Researcher: The binder covers a patch of strands, edged by loops, on a superoxide dismutase family protein from Burkholderiaceae.

The target sequence is MLLGGCGLLFQNHEKRADATLQPTGGNGATGTVTFIERADGVQVSYNLSGMPPNSEHALQIHERGDCIIPASSDGGPVFAPASERSDSGSKVEGDLASIRADANGTATGFIVAPDVSLDGVRSVLSRAIVLHRDTADGYAMVPHGAGPALACGVIRQ

The starting binder, a 65-residue minibinder, is QPVEYSDLQEEVLRGVFESPSFQNQMRALVLGDEDFSPRRKRQLAQQLRAYRQFQRYEARKARAQ

How do the two meet?

Modeller: Every structure and binding outcome here is computed, not measured. The binder's first and third helices flank target Phe110, while the loop leading into the third helix lies by target Arg100.

Researcher: The first candidate is S21N. Binder Ser21, in the second helix, only brushes target Asp102, Thr106, Ala107 and Thr108. What happens?

Modeller: Predicted binding is unchanged, so the starting design stays. Asn21 hydrogen-bonds to target Asp102, Thr106 and the strand backbone, but binder Phe36 and Arg40 lose contacts, perhaps cancelling the benefit.

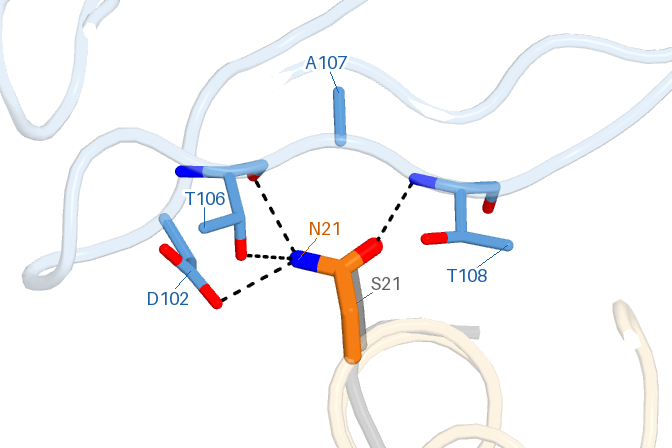
S21N beside target Asp102, Thr106, Ala107 and Thr108, with the old side chain gray, the new one orange and target residues blue. Dashes in these pictures mark polar contacts in a single prediction; some don't hold up in repeat predictions, and the text doesn't count them.

Researcher: What about V3P+Q9E+V30L? Binder Val3 and Val30 have no stable target contact, and Gln9, in the first helix, grazes target Glu14, Ile36, Glu37, Arg38 and Gln43.

Modeller: Predicted binding is much weaker, with no reliable placement of the binder. The three mutations' effects cannot be separated here.

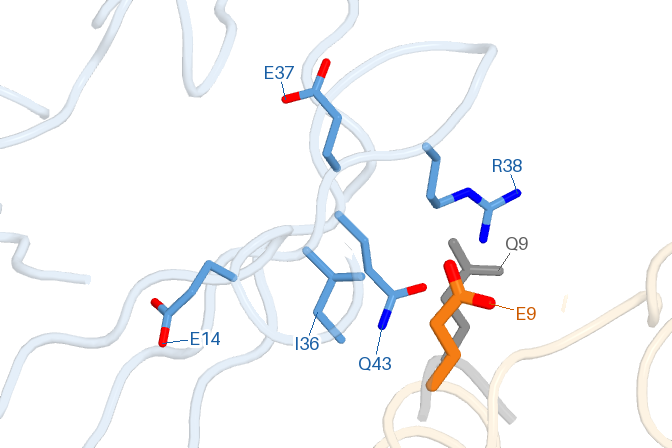
Q9E with target Glu14, Ile36, Glu37, Arg38 and Gln43.

Researcher: And V12N? Binder Val12, in the first helix, rests on target Ile36.

Modeller: It is a far poorer predicted binder, and its position is uncertain. In this sequence, a polar amide may be a poor substitute for valine's hydrophobic contact.

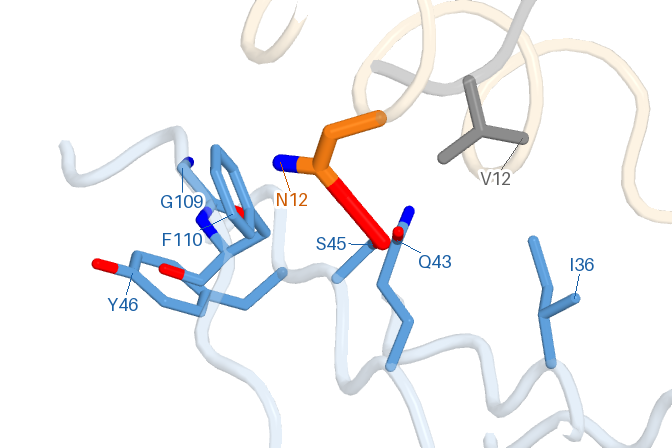
V12N with target Ile36, Gln43, Ser45 and Phe110.

Researcher: Take S6A+L8E+Q9G. Binder Ser6 hydrogen-bonds to target Glu14, Leu8 packs against target Glu14, Arg16 and Ile36, and Gln9 lightly touches that area.

Modeller: Predicted binding is reduced. Ala6 touches target Glu14 without the hydrogen bond, while Glu8 and Gly9 hardly reach the target. Lost packing or glycine's tendency to loosen helices could each contribute.

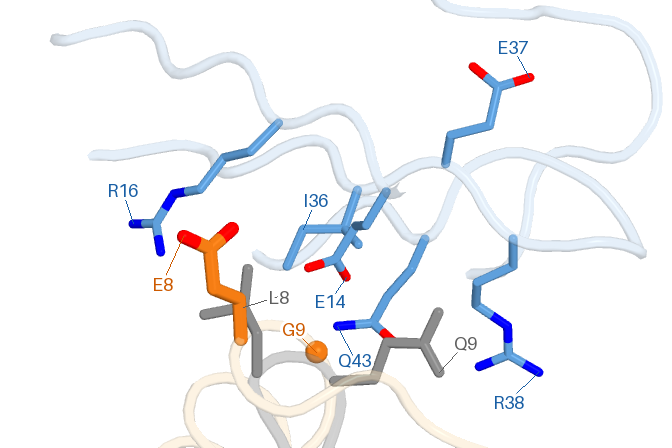
Q9G and L8E near target Glu14, Arg16, Ile36 and Arg38.

Researcher: How does Q9E fare alone, replacing that lightly touching glutamine?

Modeller: It is expected to reduce affinity. Glu9 settles against target Ile36, probably an awkward spot for a negative charge, with target Glu14 and Glu37 nearby.

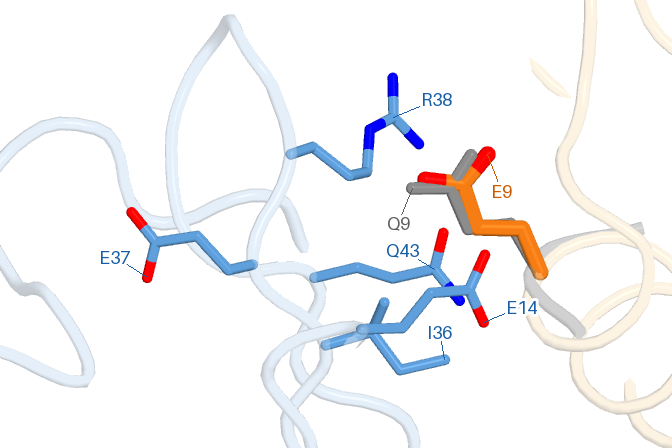
Q9E among target Glu14, Ile36, Glu37 and Arg38.

Researcher: Consider L13M+F22M+R39K. Binder Leu13, in the first helix, packs against target Gln43 and Phe110, and Phe22 skims target Thr108. Binder Arg39, in the third helix, bonds to target Asp95 through a salt bridge and a backbone hydrogen bond, and touches target Ala97.

Modeller: Predicted binding falls sharply, and no dependable pose emerges. Each swap keeps the general chemistry, so shape may matter, though I cannot say at which position.

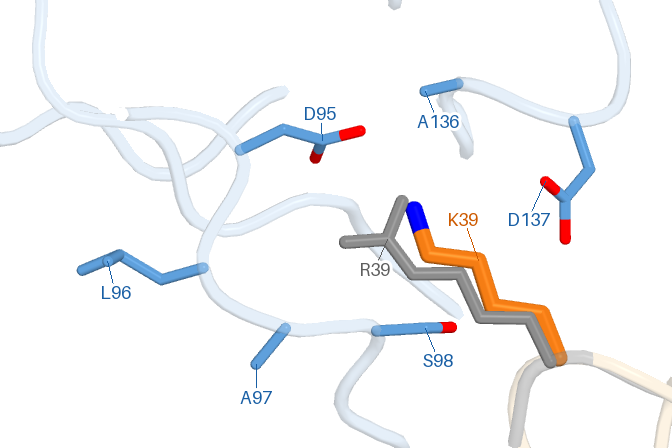
R39K overlaid on the earlier pose, near target Asp95, Ala97 and Ser98.

Researcher: What of E10F+V12N+S21N? Binder Glu10, in the first helix, has no lasting target contact, Val12 sits on target Ile36, and Ser21 brushes the strand around target Thr106.

Modeller: Predicted binding is much stronger, making this the best design so far, with all three mutations carried forward. Asn12 keeps the contact with target Ile36 and hydrogen-bonds to target Glu14, which binder Ser6 releases. Asn21 bonds to target Asp102, Thr106 and Thr108. Binder Tyr5 gains target Arg38 and Phe110, while Leu8 loses some packing. Phe10 makes no stable contact, and neither asparagine helps alone, so the effect appears to depend on context.

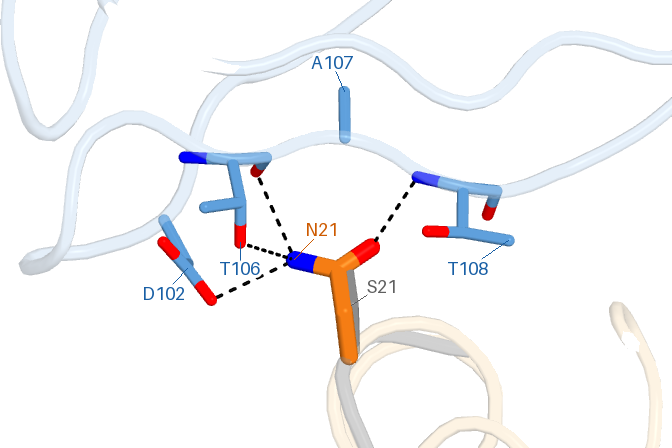
S21N with target Asp102, Thr106, Ala107 and Thr108.

Researcher: From that design, what does Y5F+L13H+F22M do? Binder Tyr5 lies against target Arg38 and Phe110, Leu13 against target Gln43 and Phe110, and Phe22 just reaches target Thr108 and Gly109.

Modeller: It is predicted to diminish binding greatly, leaving the pose unresolved. Polar histidine may suit leucine's site badly, but the other mutations could also be responsible.

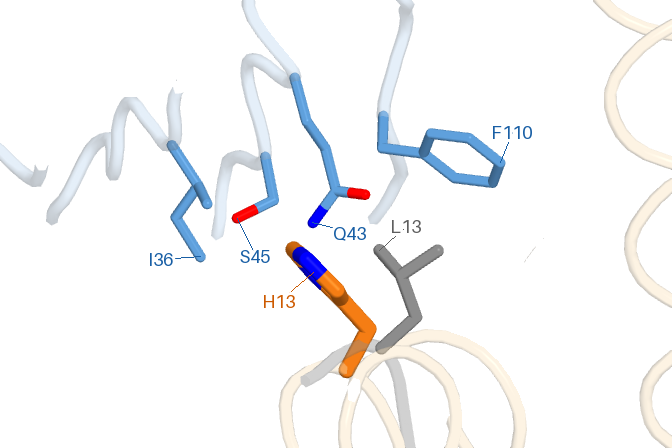
L13H overlaid on the earlier pose, with target Ile36, Gln43, Ser45 and Phe110.

Researcher: And E34D+S37T+Q46Y? In the binder's loop, Glu34 forms a salt bridge with target Arg100 and Ser37 grazes target Glu56. Binder Gln46, in the third helix, skims target Ile111 and Val112.

Modeller: Predicted binding is about the same, so none is kept. Tyr46 packs on target Phe110 and Val112, but Asp34 and Thr37 make no steady contact, and binder Tyr5 leaves target Phe110. Gains and losses may balance.

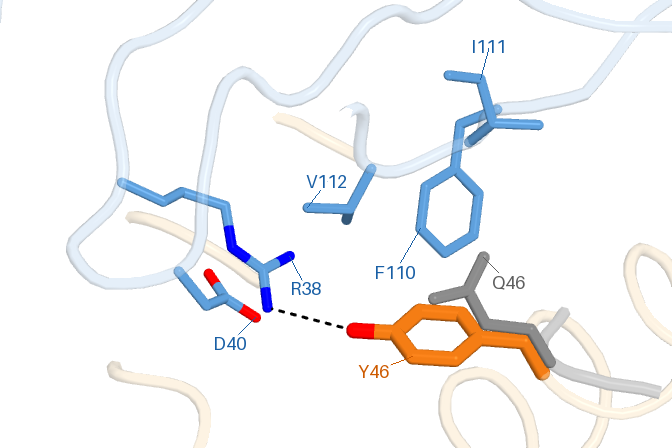
Q46Y near target Phe110, Ile111 and Val112.

Researcher: What about L13D, at the binder leucine touching target Gln43 and Phe110?

Modeller: Predicted binding is far weaker, without a trustworthy pose. Aspartate probably loses the hydrophobic packing and puts a charge against an aromatic ring.

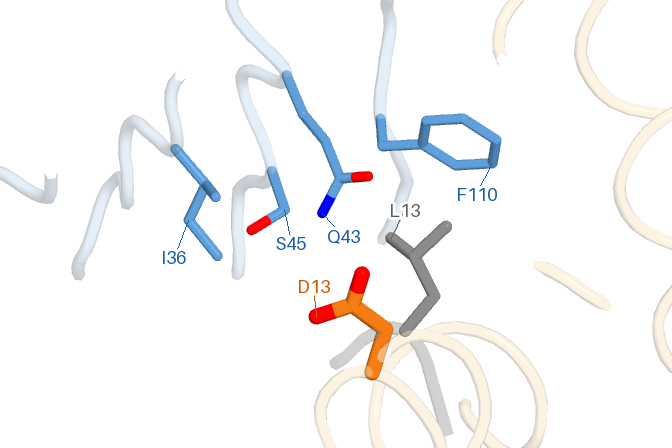
L13D overlaid on the earlier pose, beside target Gln43 and Phe110.

Researcher: Now Q47F. Binder Gln47, in the third helix, packs against target Phe110 and hydrogen-bonds to its backbone.

Modeller: This is a much poorer predicted binder. Phe47 touches target Gly109 and Phe110 but cannot form that hydrogen bond. The binder shifts, its Arg39 losing target Asp95 and its Gln43 losing target Ala97. The amide likely helps hold this helix in register.

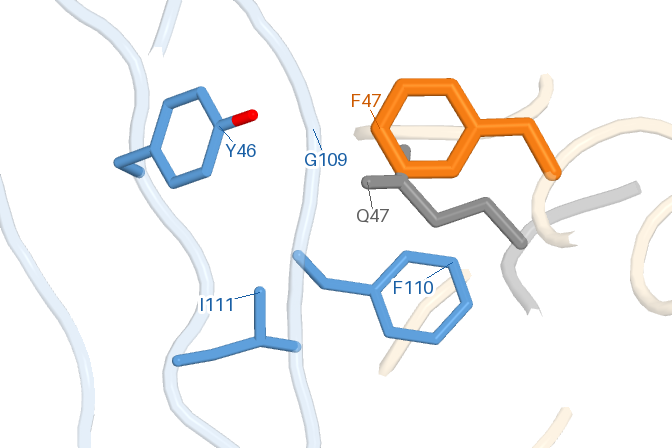
Q47F with target Tyr46, Gly109, Phe110 and Ile111.

Researcher: What does the reversal N21S do? Binder Asn21 hydrogen-bonds to target Asp102, Thr106 and Thr108 and packs on target Ala107.

Modeller: Predicted binding is essentially unchanged, and Asn21 stays. Ser21 keeps only the bond to target Asp102, so the larger network seems dispensable. This candidate also differs from V12N alone only by E10F, so Phe10 matters when Asn12 is present, although its contacts do not explain why.

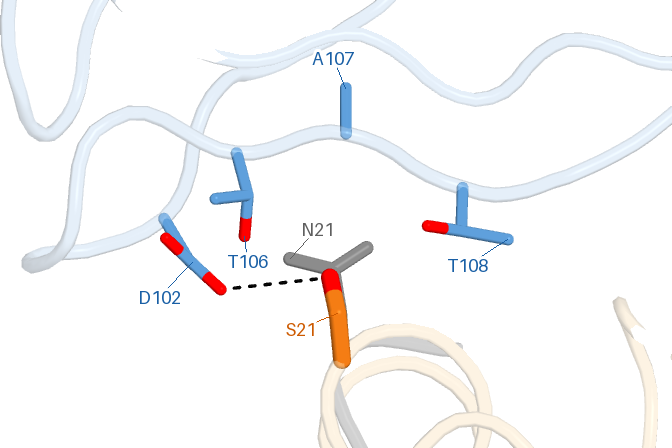
N21S beside target Asp102, Thr106, Ala107 and Thr108.

Researcher: Take Y5E+N12Y+Q43L. Binder Tyr5 contacts target Arg38 and Phe110, and Asn12 contacts target Glu14 and Ile36. Binder Gln43, in the third helix, packs on target Ala97 and Ile111 and hydrogen-bonds to the backbone of target Ser98.

Modeller: A large loss of affinity is expected, and the binder has no clear placement. An aromatic contact and hydrogen-bonding amides go together, so no single mutation can be blamed.

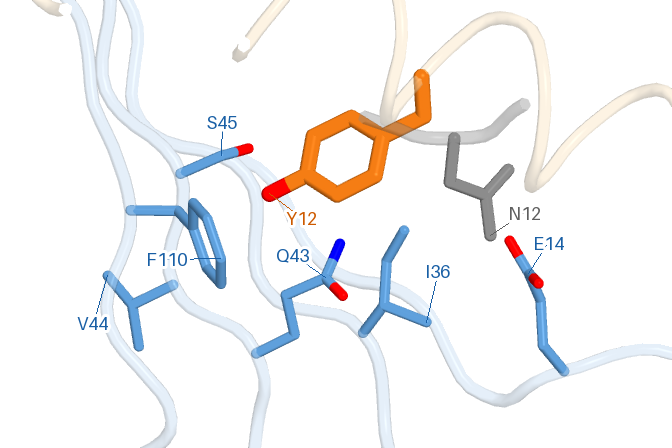
N12Y overlaid on the earlier pose, near target Glu14, Ile36 and Phe110.

Researcher: How about Q9I+F17I+R40K? Binder Gln9 now packs on target Arg38, and Phe17 on target Phe110. Binder Arg40, in the third helix, lies against target Glu56, Ser98 and Arg100, hydrogen-bonding to that serine's backbone.

Modeller: Predicted binding is greatly reduced, and the pose is in doubt. Losing the ring against target Phe110 is one possible cause among the three mutations.

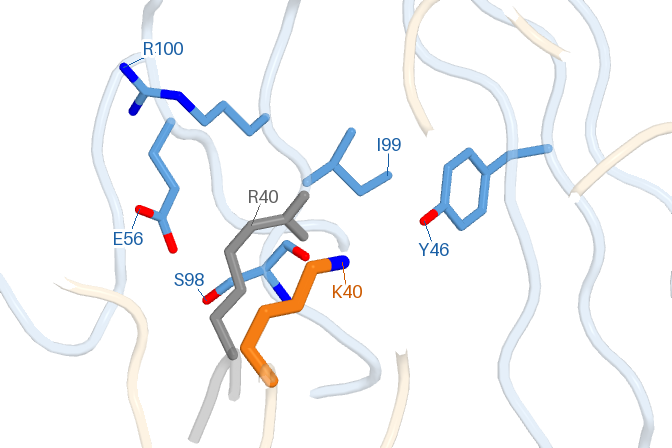
R40K overlaid on the earlier pose, with target Glu56, Ser98 and Arg100.

Researcher: And F17Y, at that first-helix phenylalanine against target Phe110?

Modeller: Predicted binding is weaker. Tyr17 still packs there and binder Gln46 gains target Val112, but binder Tyr5 loses target Phe110. The added hydroxyl may disturb a snug nonpolar cluster.

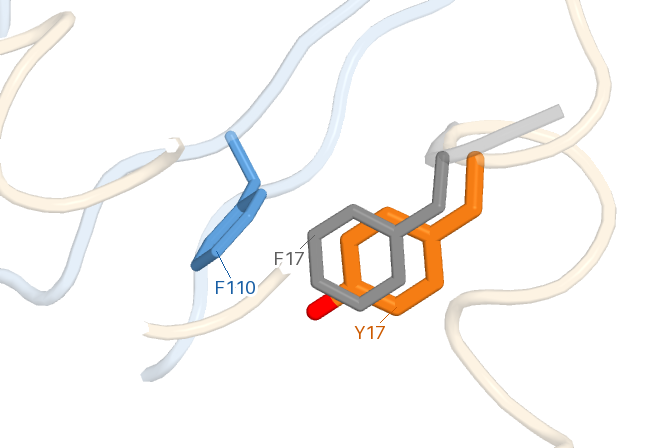
F17Y beside target Phe110.

Researcher: What about A50Y? Binder Ala50, in the third helix, also touches target Phe110.

Modeller: It is predicted to diminish binding substantially. Tyr50 reaches target Phe110 and Val112, yet binder Tyr5 loses target Phe110 and binder Asn12 loses its bond to target Glu14. The bulky ring probably crowds the interface.

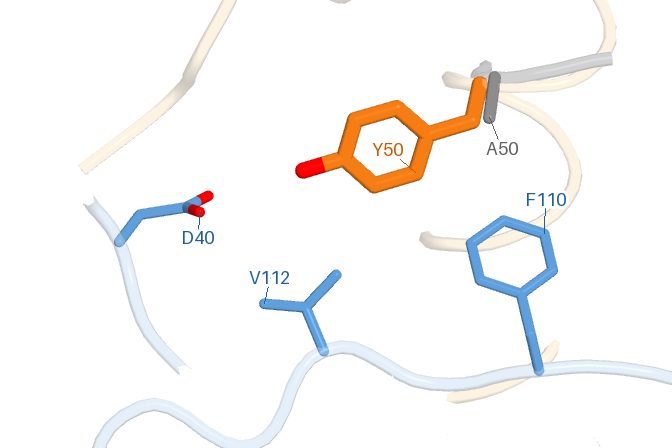
A50Y with target Asp40, Phe110 and Val112.

Researcher: How does L13N fare, replacing the leucine on target Gln43 and Phe110?

Modeller: It is a far poorer predicted binder, with no settled pose. Asparagine is neutral, so charge alone cannot account for the aspartate result. Leucine's nonpolar shape seems to be what this site needs.

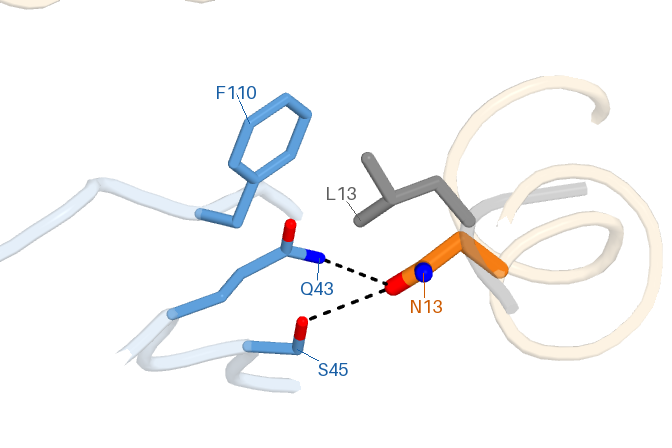
L13N overlaid on the earlier pose, near target Gln43, Ser45 and Phe110.

Researcher: And R40L? Binder Arg40 packs against target Glu56, Ser98 and Arg100 and bonds to the serine's backbone.

Modeller: This is expected to enhance affinity, and it becomes the best design so far. Leu40 keeps all three packing partners without the hydrogen bond. Binder Phe36 now packs on target Arg100, while binder Gln25 loses a bond to target Thr108. Removing a positive charge beside target Arg100 plausibly helps, and lysine would retain that charge.

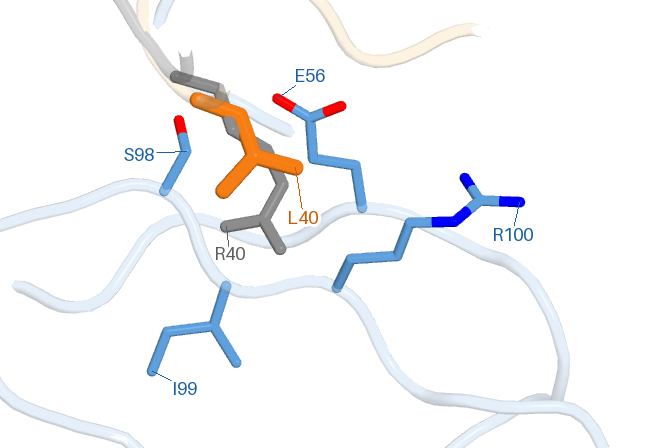
R40L among target Glu56, Ser98, Ile99 and Arg100.

Researcher: With Leu40 in place, what does R39G do? Binder Arg39 has its salt bridge and backbone hydrogen bond to target Asp95, and touches target Ala97.

Modeller: Predicted binding holds level, so Arg39 stays. Gly39 makes no stable contact, suggesting that these bonds to a target loop add little, perhaps because water competes for them.

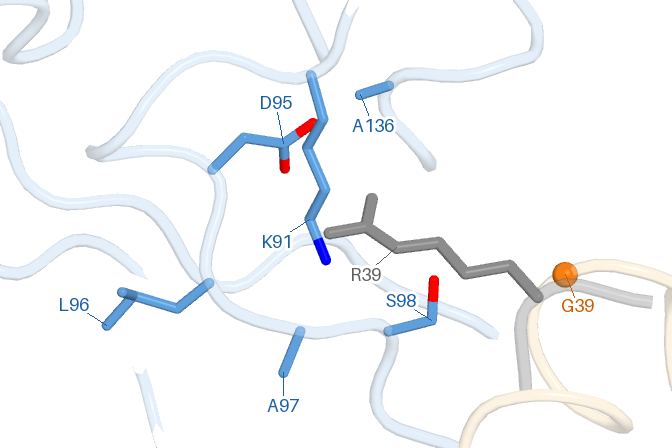
R39G near target Asp95, Leu96, Ala97 and Ser98.

Researcher: Which design is best overall?

Modeller: The one carrying E10F+V12N+S21N+R40L, a much better predicted binder than the start, with a confidently modelled interface.

Its sequence is QPVEYSDLQFENLRGVFESPNFQNQMRALVLGDEDFSPRLKRQLAQQLRAYRQFQRYEARKARAQ

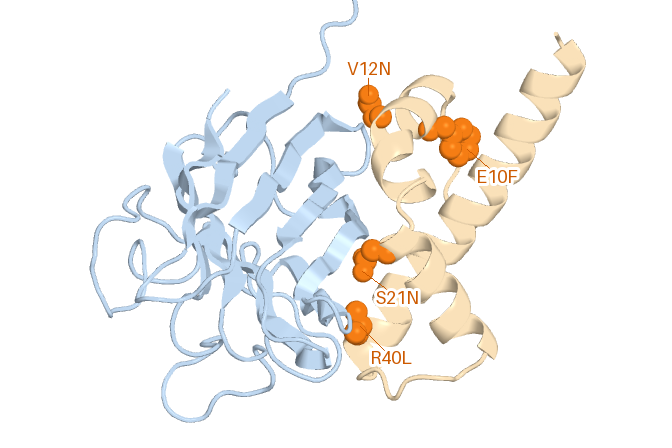
The final complex, with the target pale blue, the binder pale orange and side chains that differ from the start as orange spheres.

Researcher: So what does this target want from a binder?

Modeller: The predictions favor a close fit around target Phe110, using binder Leu13, Phe17, a small residue at 50, and Gln47 to bond to the backbone. Binder Tyr5 joins that cluster and Gln43 bonds to the backbone of target Ser98, though neither is varied alone. Near target Arg100, leucine is preferred to arginine at binder position 40. Binder Asn12, by target Glu14 and Ile36, is favored together with Phe10, but not by itself.

The predictions disfavor polar residues at binder position 13, a hydroxyl on the ring at 17, aromatic bulk at 47 or 50, and glutamate at 9. Binder positions 21 and 39 are more tolerant: polar bonds come and go there with little change in predicted binding.